# Reading a nanobody interface on an archaeal Roadblock/LAMTOR2 protein

The surface this nanobody covers is mostly helical, with one stretch near the target's N terminus, another near its C terminus, and a few loop residues at the edges. It mixes leucine, isoleucine and valine side chains with charged ones. The target is a Roadblock/LAMTOR2 domain-containing protein from Archaea.

Target sequence: MVVSMGESTEEIIASIMDKIPEIEGIILFDADGNAIVSQTITQMRHAEIAKSAAAMIDVARKLSQSVDKGDASVTYVESEGGFTVVAFAGKKGLLAITGKDATNSLGLIMRNLKLVLSKIK

Starting nanobody (VHH): QVQLQESGGGLVQAGGSLRLSCAASGSGIIVLIMDWDRQAPGKQRELVATIDDDGSAAYADSVKGRFTISRDNAKNTVYLQMNSLKPEDTAVYYCNALIELPDGELRVYWGQGTQVTVSS

This is the structural model for those sequences.
Amino acid sequence: MVVSMGESTEEIIASIMDKIPEIEGIILFDADGNAIVSQTITQMRHAEIAKSAAAMIDVARKLSQSVDKGDASVTYVESEGGFTVVAFAGKKGLLAITGKDATNSLGLIMRNLKLVLSKIK
Amino acid sequence: QVQLQESGGGLVQAGGSLRLSCAASGSGIIVLIMDWDRQAPGKQRELVATIDDDGSAAYADSVKGRFTISRDNAKNTVYLQMNSLKPEDTAVYYCNALIELPDGELRVYWGQGTQVTVSS
């Protein structure tokens, strides 16, 4: 049986949530802010989240270029309720949504998202 | 068809060392990412260490400086060298891999786990 890339990507996204319990949601999205694959433990507005993340990527890339550090690859937002961690490469982004309990896991989360994003396509 | 087999677990006293191995078997596969995860009694599974096919590795903060992940691509095998073991490292350790199958599909596989027990 041939499994579509969407089904394979859904399996990969699910495995990240299985391995990192601080993660409450994962969204794969494109540069236009369209959610490609998403999984969250509660109902969330995935399309709105993806659009916001895509806009943030655009600004993060401009900022990194403005300080002469080249292209940006990862950023995060620390909020009162937790973190949103976004990795990006080419025309795709992969974000994870966490609670406050992820403070000591941010580095591993960022690295894991970057690694996974580099392999999916 | 694809199988992951862990080995090297056991009982060790605090301060001791163990080396875990995980071998991936299967015809025509490419192993892209290999991980070690662990699950302690009454706790959720957590990612301990990860390594990709070019050797780039990352670790959970709780094990940095004590654990080292490495891989032998010729054997499709990943290792976890665990030094300075503590009782809180007691868990079942699982191997996990992102694998490209001969048809080009990407799949995630899990091993059955190996018990590591660290006594005080």

The structures here are models, so every effect on binding is a prediction and not a measurement. Residues are numbered sequentially along each chain, without an antibody numbering scheme. Each trial makes one mutation in the running best, which at the outset is the starting nanobody.

## CDR2 beside target R111

Trial 1 is A to R at position 58, and its predicted affinity comes out far behind that of the running best. Binder A58, in CDR2, packs against target R111. With arginine there, the model cannot settle on a placement for the binder, so there are no new contacts to read. The likely trouble is that a methyl group has become a long, positive side chain right beside another arginine. This trial cannot separate bulk from charge.

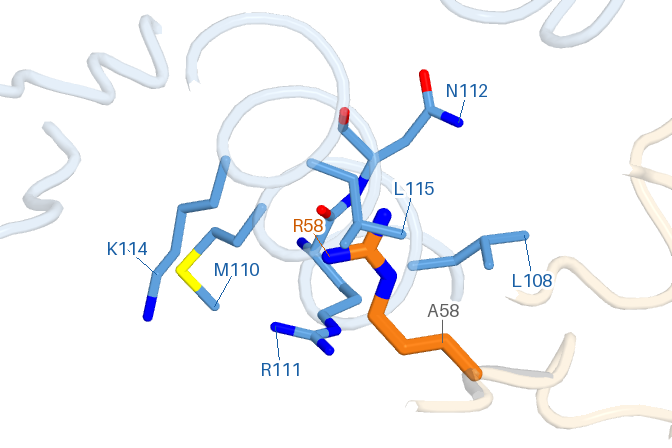
A to R at position 58, laid onto the earlier design's pose near target L108, R111, N112 and L115, with the old side chain gray, the new one orange and target residues blue. Dashes in these pictures mark polar contacts in a single prediction; the text follows the consensus of the predictions, so the two can differ.

When S to K at position 56 is introduced in trial 2, predicted binding is greatly weakened. Binder S56, also in CDR2, only grazes target R111, and the lysine variant has no dependable docked arrangement. Bringing a positive charge toward R111 is a plausible cost, even from a position that makes so little contact.

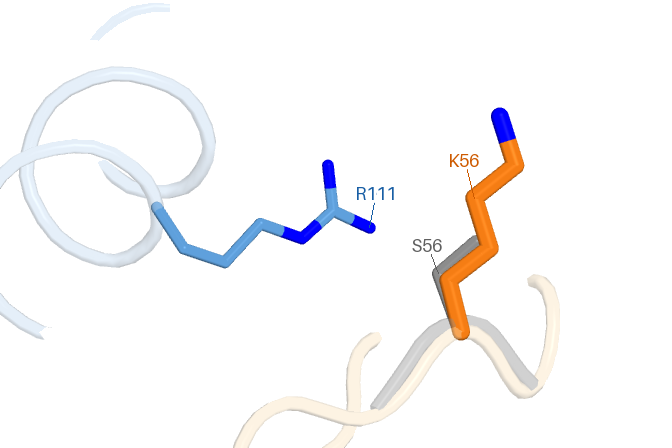
S to K at position 56, overlaid on the earlier design's pose beside target R111.

The predicted outcome of trial 3, S to N at position 56, is a large loss. Serine's light touch on target R111 again gives way to an uncertain complex. Asparagine is neutral and only modestly larger than serine, so repulsion cannot be the whole story at this position, and the contacts do not explain the drop.

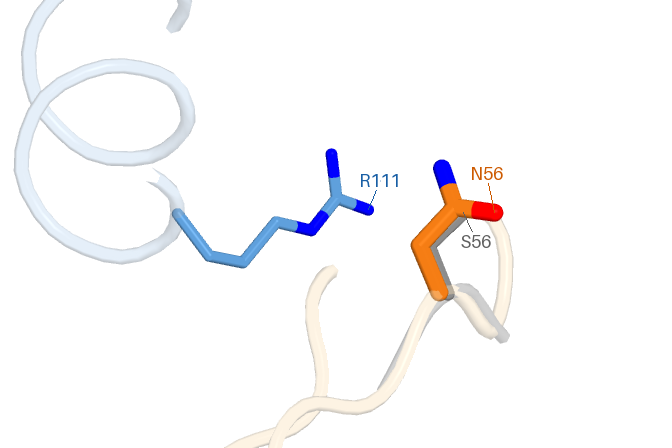
S to N at position 56, superimposed on the earlier design's pose next to target R111.

## CDR1 and CDR3 around the target's lysines and N terminus

Trial 4 takes L to K at position 32, and modelled binding worsens sharply. Binder L32, in CDR1, packs on target K119. Below its charged tip, a lysine has a hydrocarbon stalk that makes a good partner for leucine. The variant cannot be placed reliably, perhaps because it gives up that greasy packing and sets two positive groups close together.

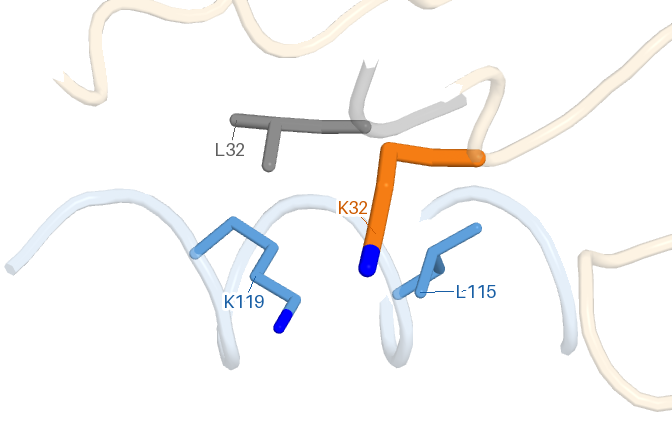
L to K at position 32, shown with target L115 and K119.

Carrying E to W at position 105 in trial 5, the binder is predicted to hold the target much more weakly than the running best does. Binder E105, in CDR3, lies against target V3 in the N-terminal loop. Tryptophan might look like a better match for valine, but no convincing complex emerges. The ring may be too bulky for this edge, or the lost negative charge may matter in a way the single contact does not reveal.

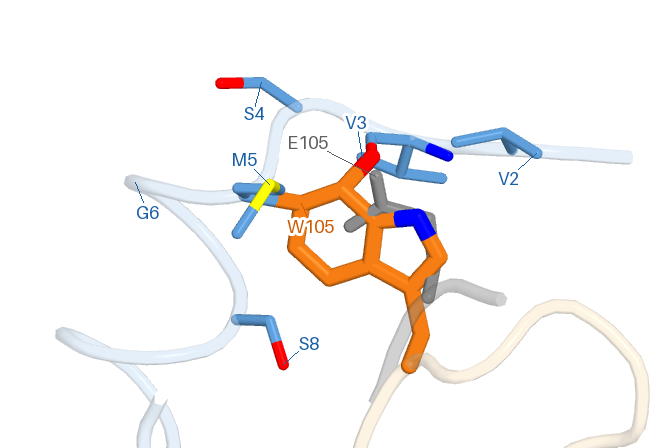
E to W at position 105, shown with the target's N-terminal residues V2 through G6 and S8.

In trial 6, the computed affinity of the variant with D to N at position 35 falls well behind the running best. Binder D35, in CDR1, forms a salt bridge with target K19, and with asparagine the binding mode becomes uncertain. Asparagine keeps nearly the same shape and can still hydrogen bond, which suggests that the charge is what counts here.

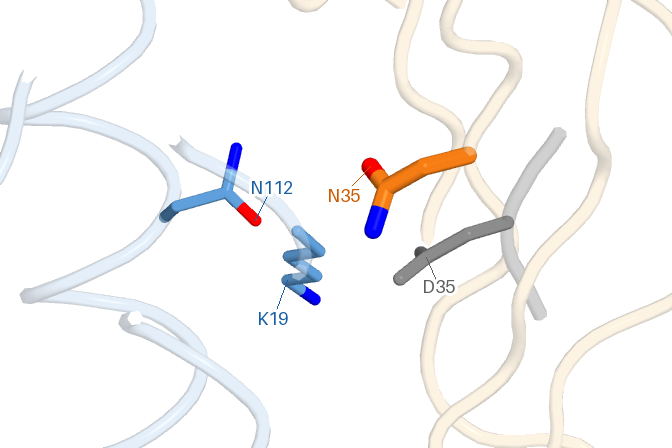
D to N at position 35, shown with target K19 and N112.

## Packing against target L115, I12 and K119

When trial 7 introduces D to L at position 52, modelled binding is much weaker. Binder D52, in CDR2, packs on target L115, so leucine looks like a natural partner, yet the variant finds no trustworthy fit. Target L115 sits between R111 and K119 along the helix. An acid may suit those positive surroundings better than a larger hydrophobic group does.

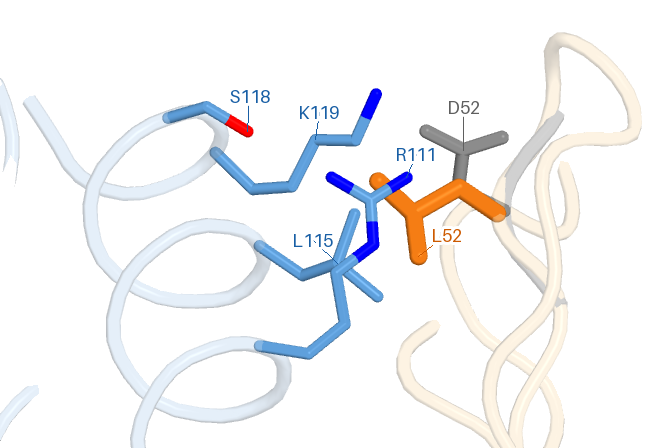
D to L at position 52, laid onto the earlier design's pose near target R111, L115, S118 and K119.

For trial 8, L to E at position 98, the expected outcome is a heavy loss of engagement. Binder L98, in CDR3, packs on both target I12 and K119, spanning the two helical stretches. Glutamate could in principle pair with the lysine, but the model gives no firm position for this variant. I read that as the cost of putting a carboxylate against I12, where it would shed water and get little back.

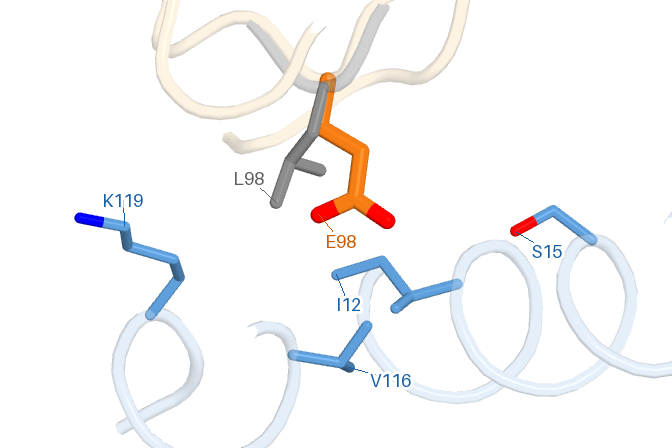
L to E at position 98, overlaid on the earlier design's pose with target I12, S15, V116 and K119.

## CDR3 at target E11

Trial 9 is R to Q at position 107, and predicted binding drops steeply. Binder R107 forms a salt bridge with target E11, whereas the glutamine variant yields no reliable complex. Glutamine is polar but shorter and uncharged, so it probably cannot replace that ion pair. The preferred charge appears to depend on the local patch, and this one is acidic.

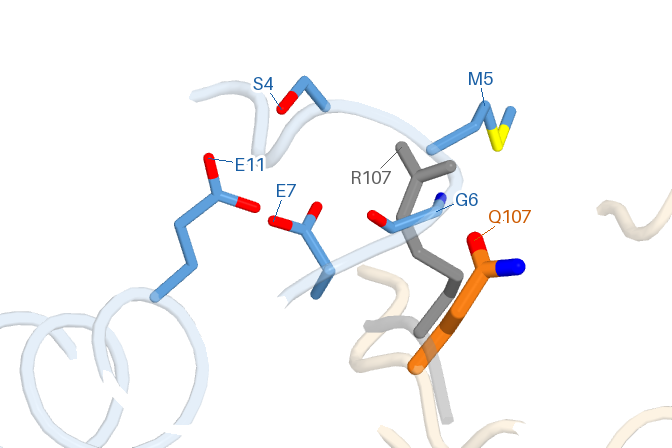
R to Q at position 107, shown with target S4 through E7 and E11.

## CDR2 along the C-terminal helix

With S to D at position 56 in trial 10, the binder's predicted interaction is far stronger than that of the running best. The mutation is carried forward. Where serine grazed target R111, aspartate grazes R111 and L115, with no salt bridge of its own. The clearer changes are nearby: binder D52 now packs on target K119 and forms a salt bridge with it, and the backbone of binder A57 hydrogen bonds to target R111. Framework residue W110 of the binder loses its packing on target K19.

My inference is that the extra negative charge helps CDR2 settle against this basic helix. Asparagine has almost the same shape and fared badly, as did lysine, which points to the carboxylate as the useful feature.

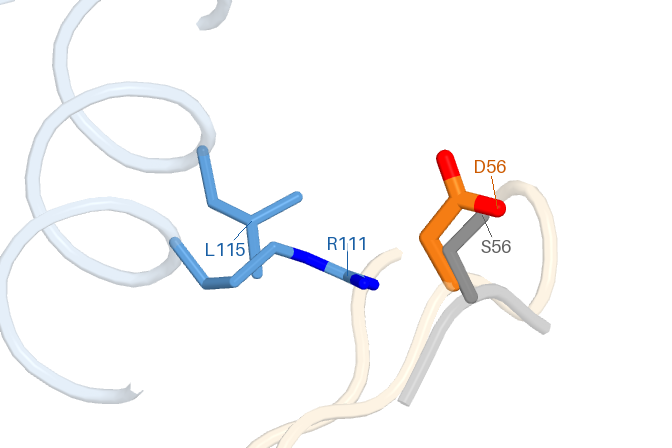
S to D at position 56, shown with target R111 and L115.

Trial 11 makes D to E at position 53, and its predicted affinity comes out far behind the new running best. Binder D53, in CDR2, forms a salt bridge with target K119. Glutamate keeps the charge and adds just one methylene, yet the complex is no longer well defined. Reach and geometry seem to matter along with charge, or the loop may depend on aspartate for its shape.

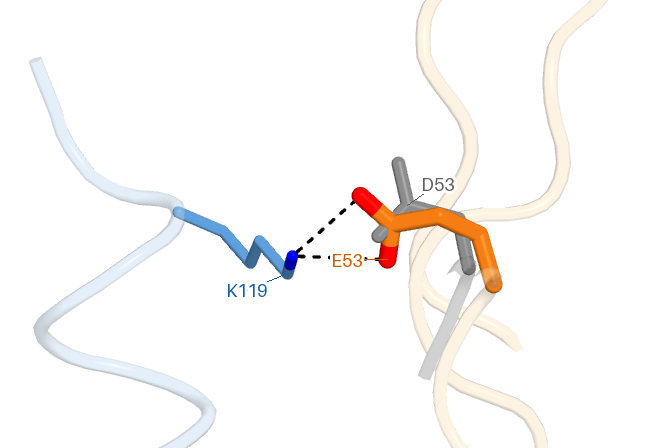
D to E at position 53, shown with target K119.

When Y to W at position 59 goes in for trial 12, computed binding is essentially unchanged. Binder Y59, in CDR2, only brushes target L108, and tryptophan does the same. The larger ring apparently finds no more surface to cover, and the running best keeps its tyrosine.

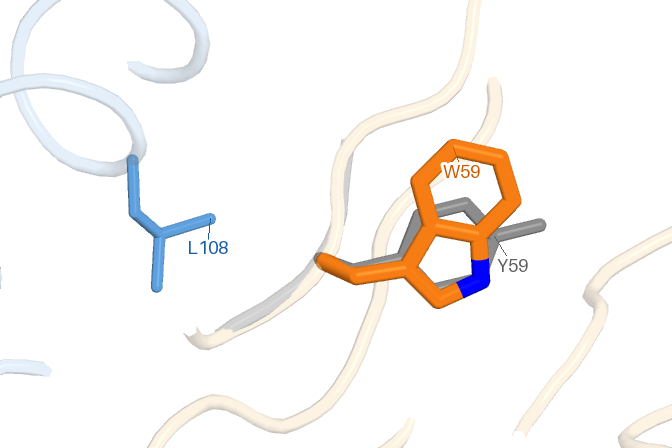
Y to W at position 59, shown with target L108.

The modelled outcome of trial 13, Y to F at position 59, is no real change. Phenylalanine keeps the same faint contact with target L108, so the tyrosine hydroxyl seems to add little. All three aromatics behave alike, as you might expect at the rim of an interface, and Y59 stays.

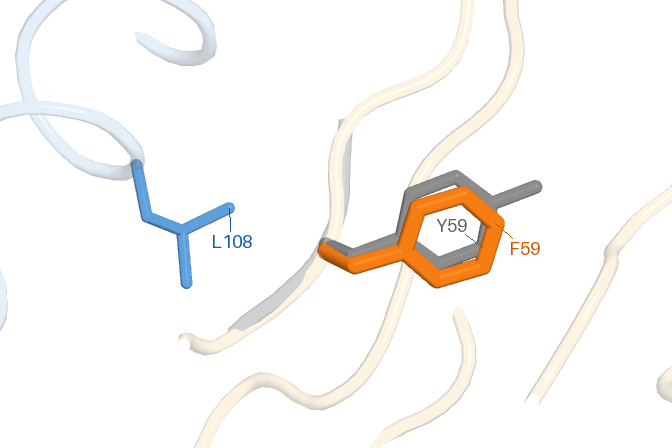
Y to F at position 59, shown with target L108.

Trial 14 is D to R at position 56, and predicted binding worsens greatly. Aspartate's light contacts with target R111 and L115 give way to an unresolved binding mode. This fits the lysine result, since a long positive side chain probably sits badly beside R111. Of the five residues seen here, only the acidic one improves on serine in the models.

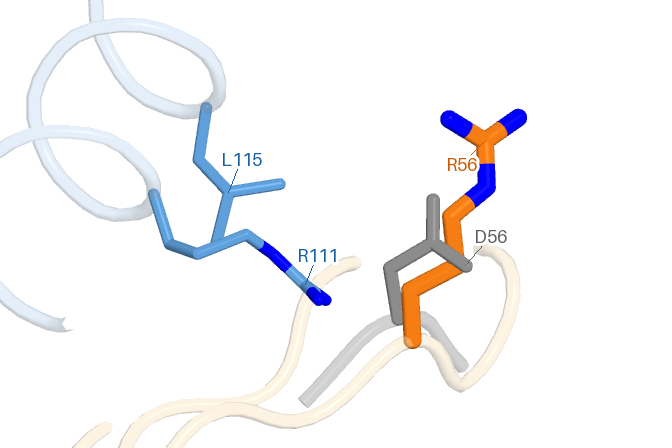
D to R at position 56, laid onto the earlier design's pose beside target R111 and L115.

## The CDR1 loop

Carrying V to P at position 31 in trial 15, the binder is expected to engage the target more strongly than the running best does. This mutation is carried forward too. Neither valine nor proline makes a lasting contact with the target, and the only change noted elsewhere is that binder W110 stops packing on target S15. The contacts therefore do not explain the gain. Proline restricts the backbone and might help hold neighbouring L32 and I33 in place, but that is a guess.

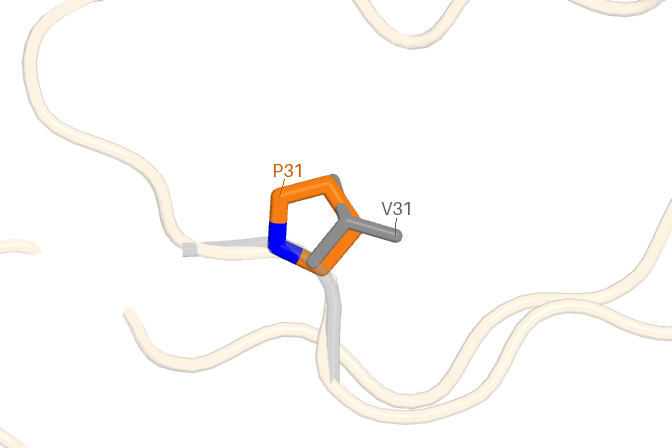
V to P at position 31, with no target residue close enough to be drawn.

In trial 16, L to G at position 32, predicted affinity ends up far behind the running best. Binder L32 packs on target K119, and the glycine variant cannot be docked with any certainty. Glycine removes the side chain and loosens the backbone without adding charge. Since lysine also does poorly here, the simplest shared explanation is the loss of leucine's hydrophobic packing.

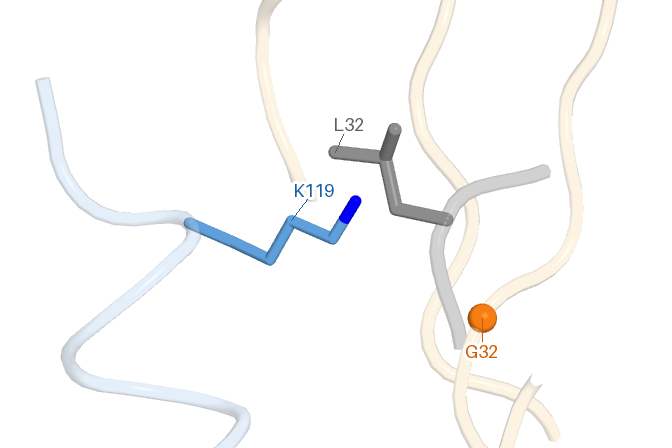
L to G at position 32, shown with target K119.

## The whole interface

The best design overall combines S to D at position 56 with V to P at position 31. It is predicted to bind far better than the starting nanobody, and its interface is modelled with confidence.

Final sequence: QVQLQESGGGLVQAGGSLRLSCAASGSGIIPLIMDWDRQAPGKQRELVATIDDDGDAAYADSVKGRFTISRDNAKNTVYLQMNSLKPEDTAVYYCNALIELPDGELRVYWGQGTQVTVSS

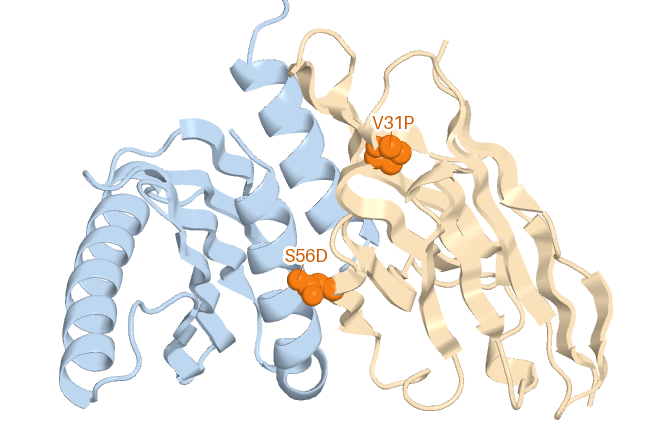
The whole final complex, with the target pale blue, the binder pale orange and the side chains that differ from the start as orange spheres.

## What this target wants from a binder

The predictions favor acidic side chains facing the target's basic residues: binder D35 at target K19, D52 and D53 at K119, and D56 near R111. Opposite target E11 they favor a positive side chain, binder R107. They also favor keeping leucine at binder 32 against target K119 and at 98 against I12, along with A58 at R111 and E105 at V3. Proline is preferred to valine at binder 31, while any of the three aromatics tried will do at 59.

The final model also rests on contacts that no trial tests. Binder I33 packs on target L115, V116 and K119, and binder L106 and V108 cover target I12. Binder framework L47 packs on target K19, I20 and L108 and makes a backbone hydrogen bond with K19, while binder E100 forms a salt bridge with target K121.

The models argue against positive side chains at binder 32, 56 and 58, glycine at 32, asparagine at 56, leucine at 52, glutamate at 98 and tryptophan at 105. They also disfavor neutralizing D35 or R107, or even lengthening D53, so the predictions favor keeping the existing salt bridges exactly as they are.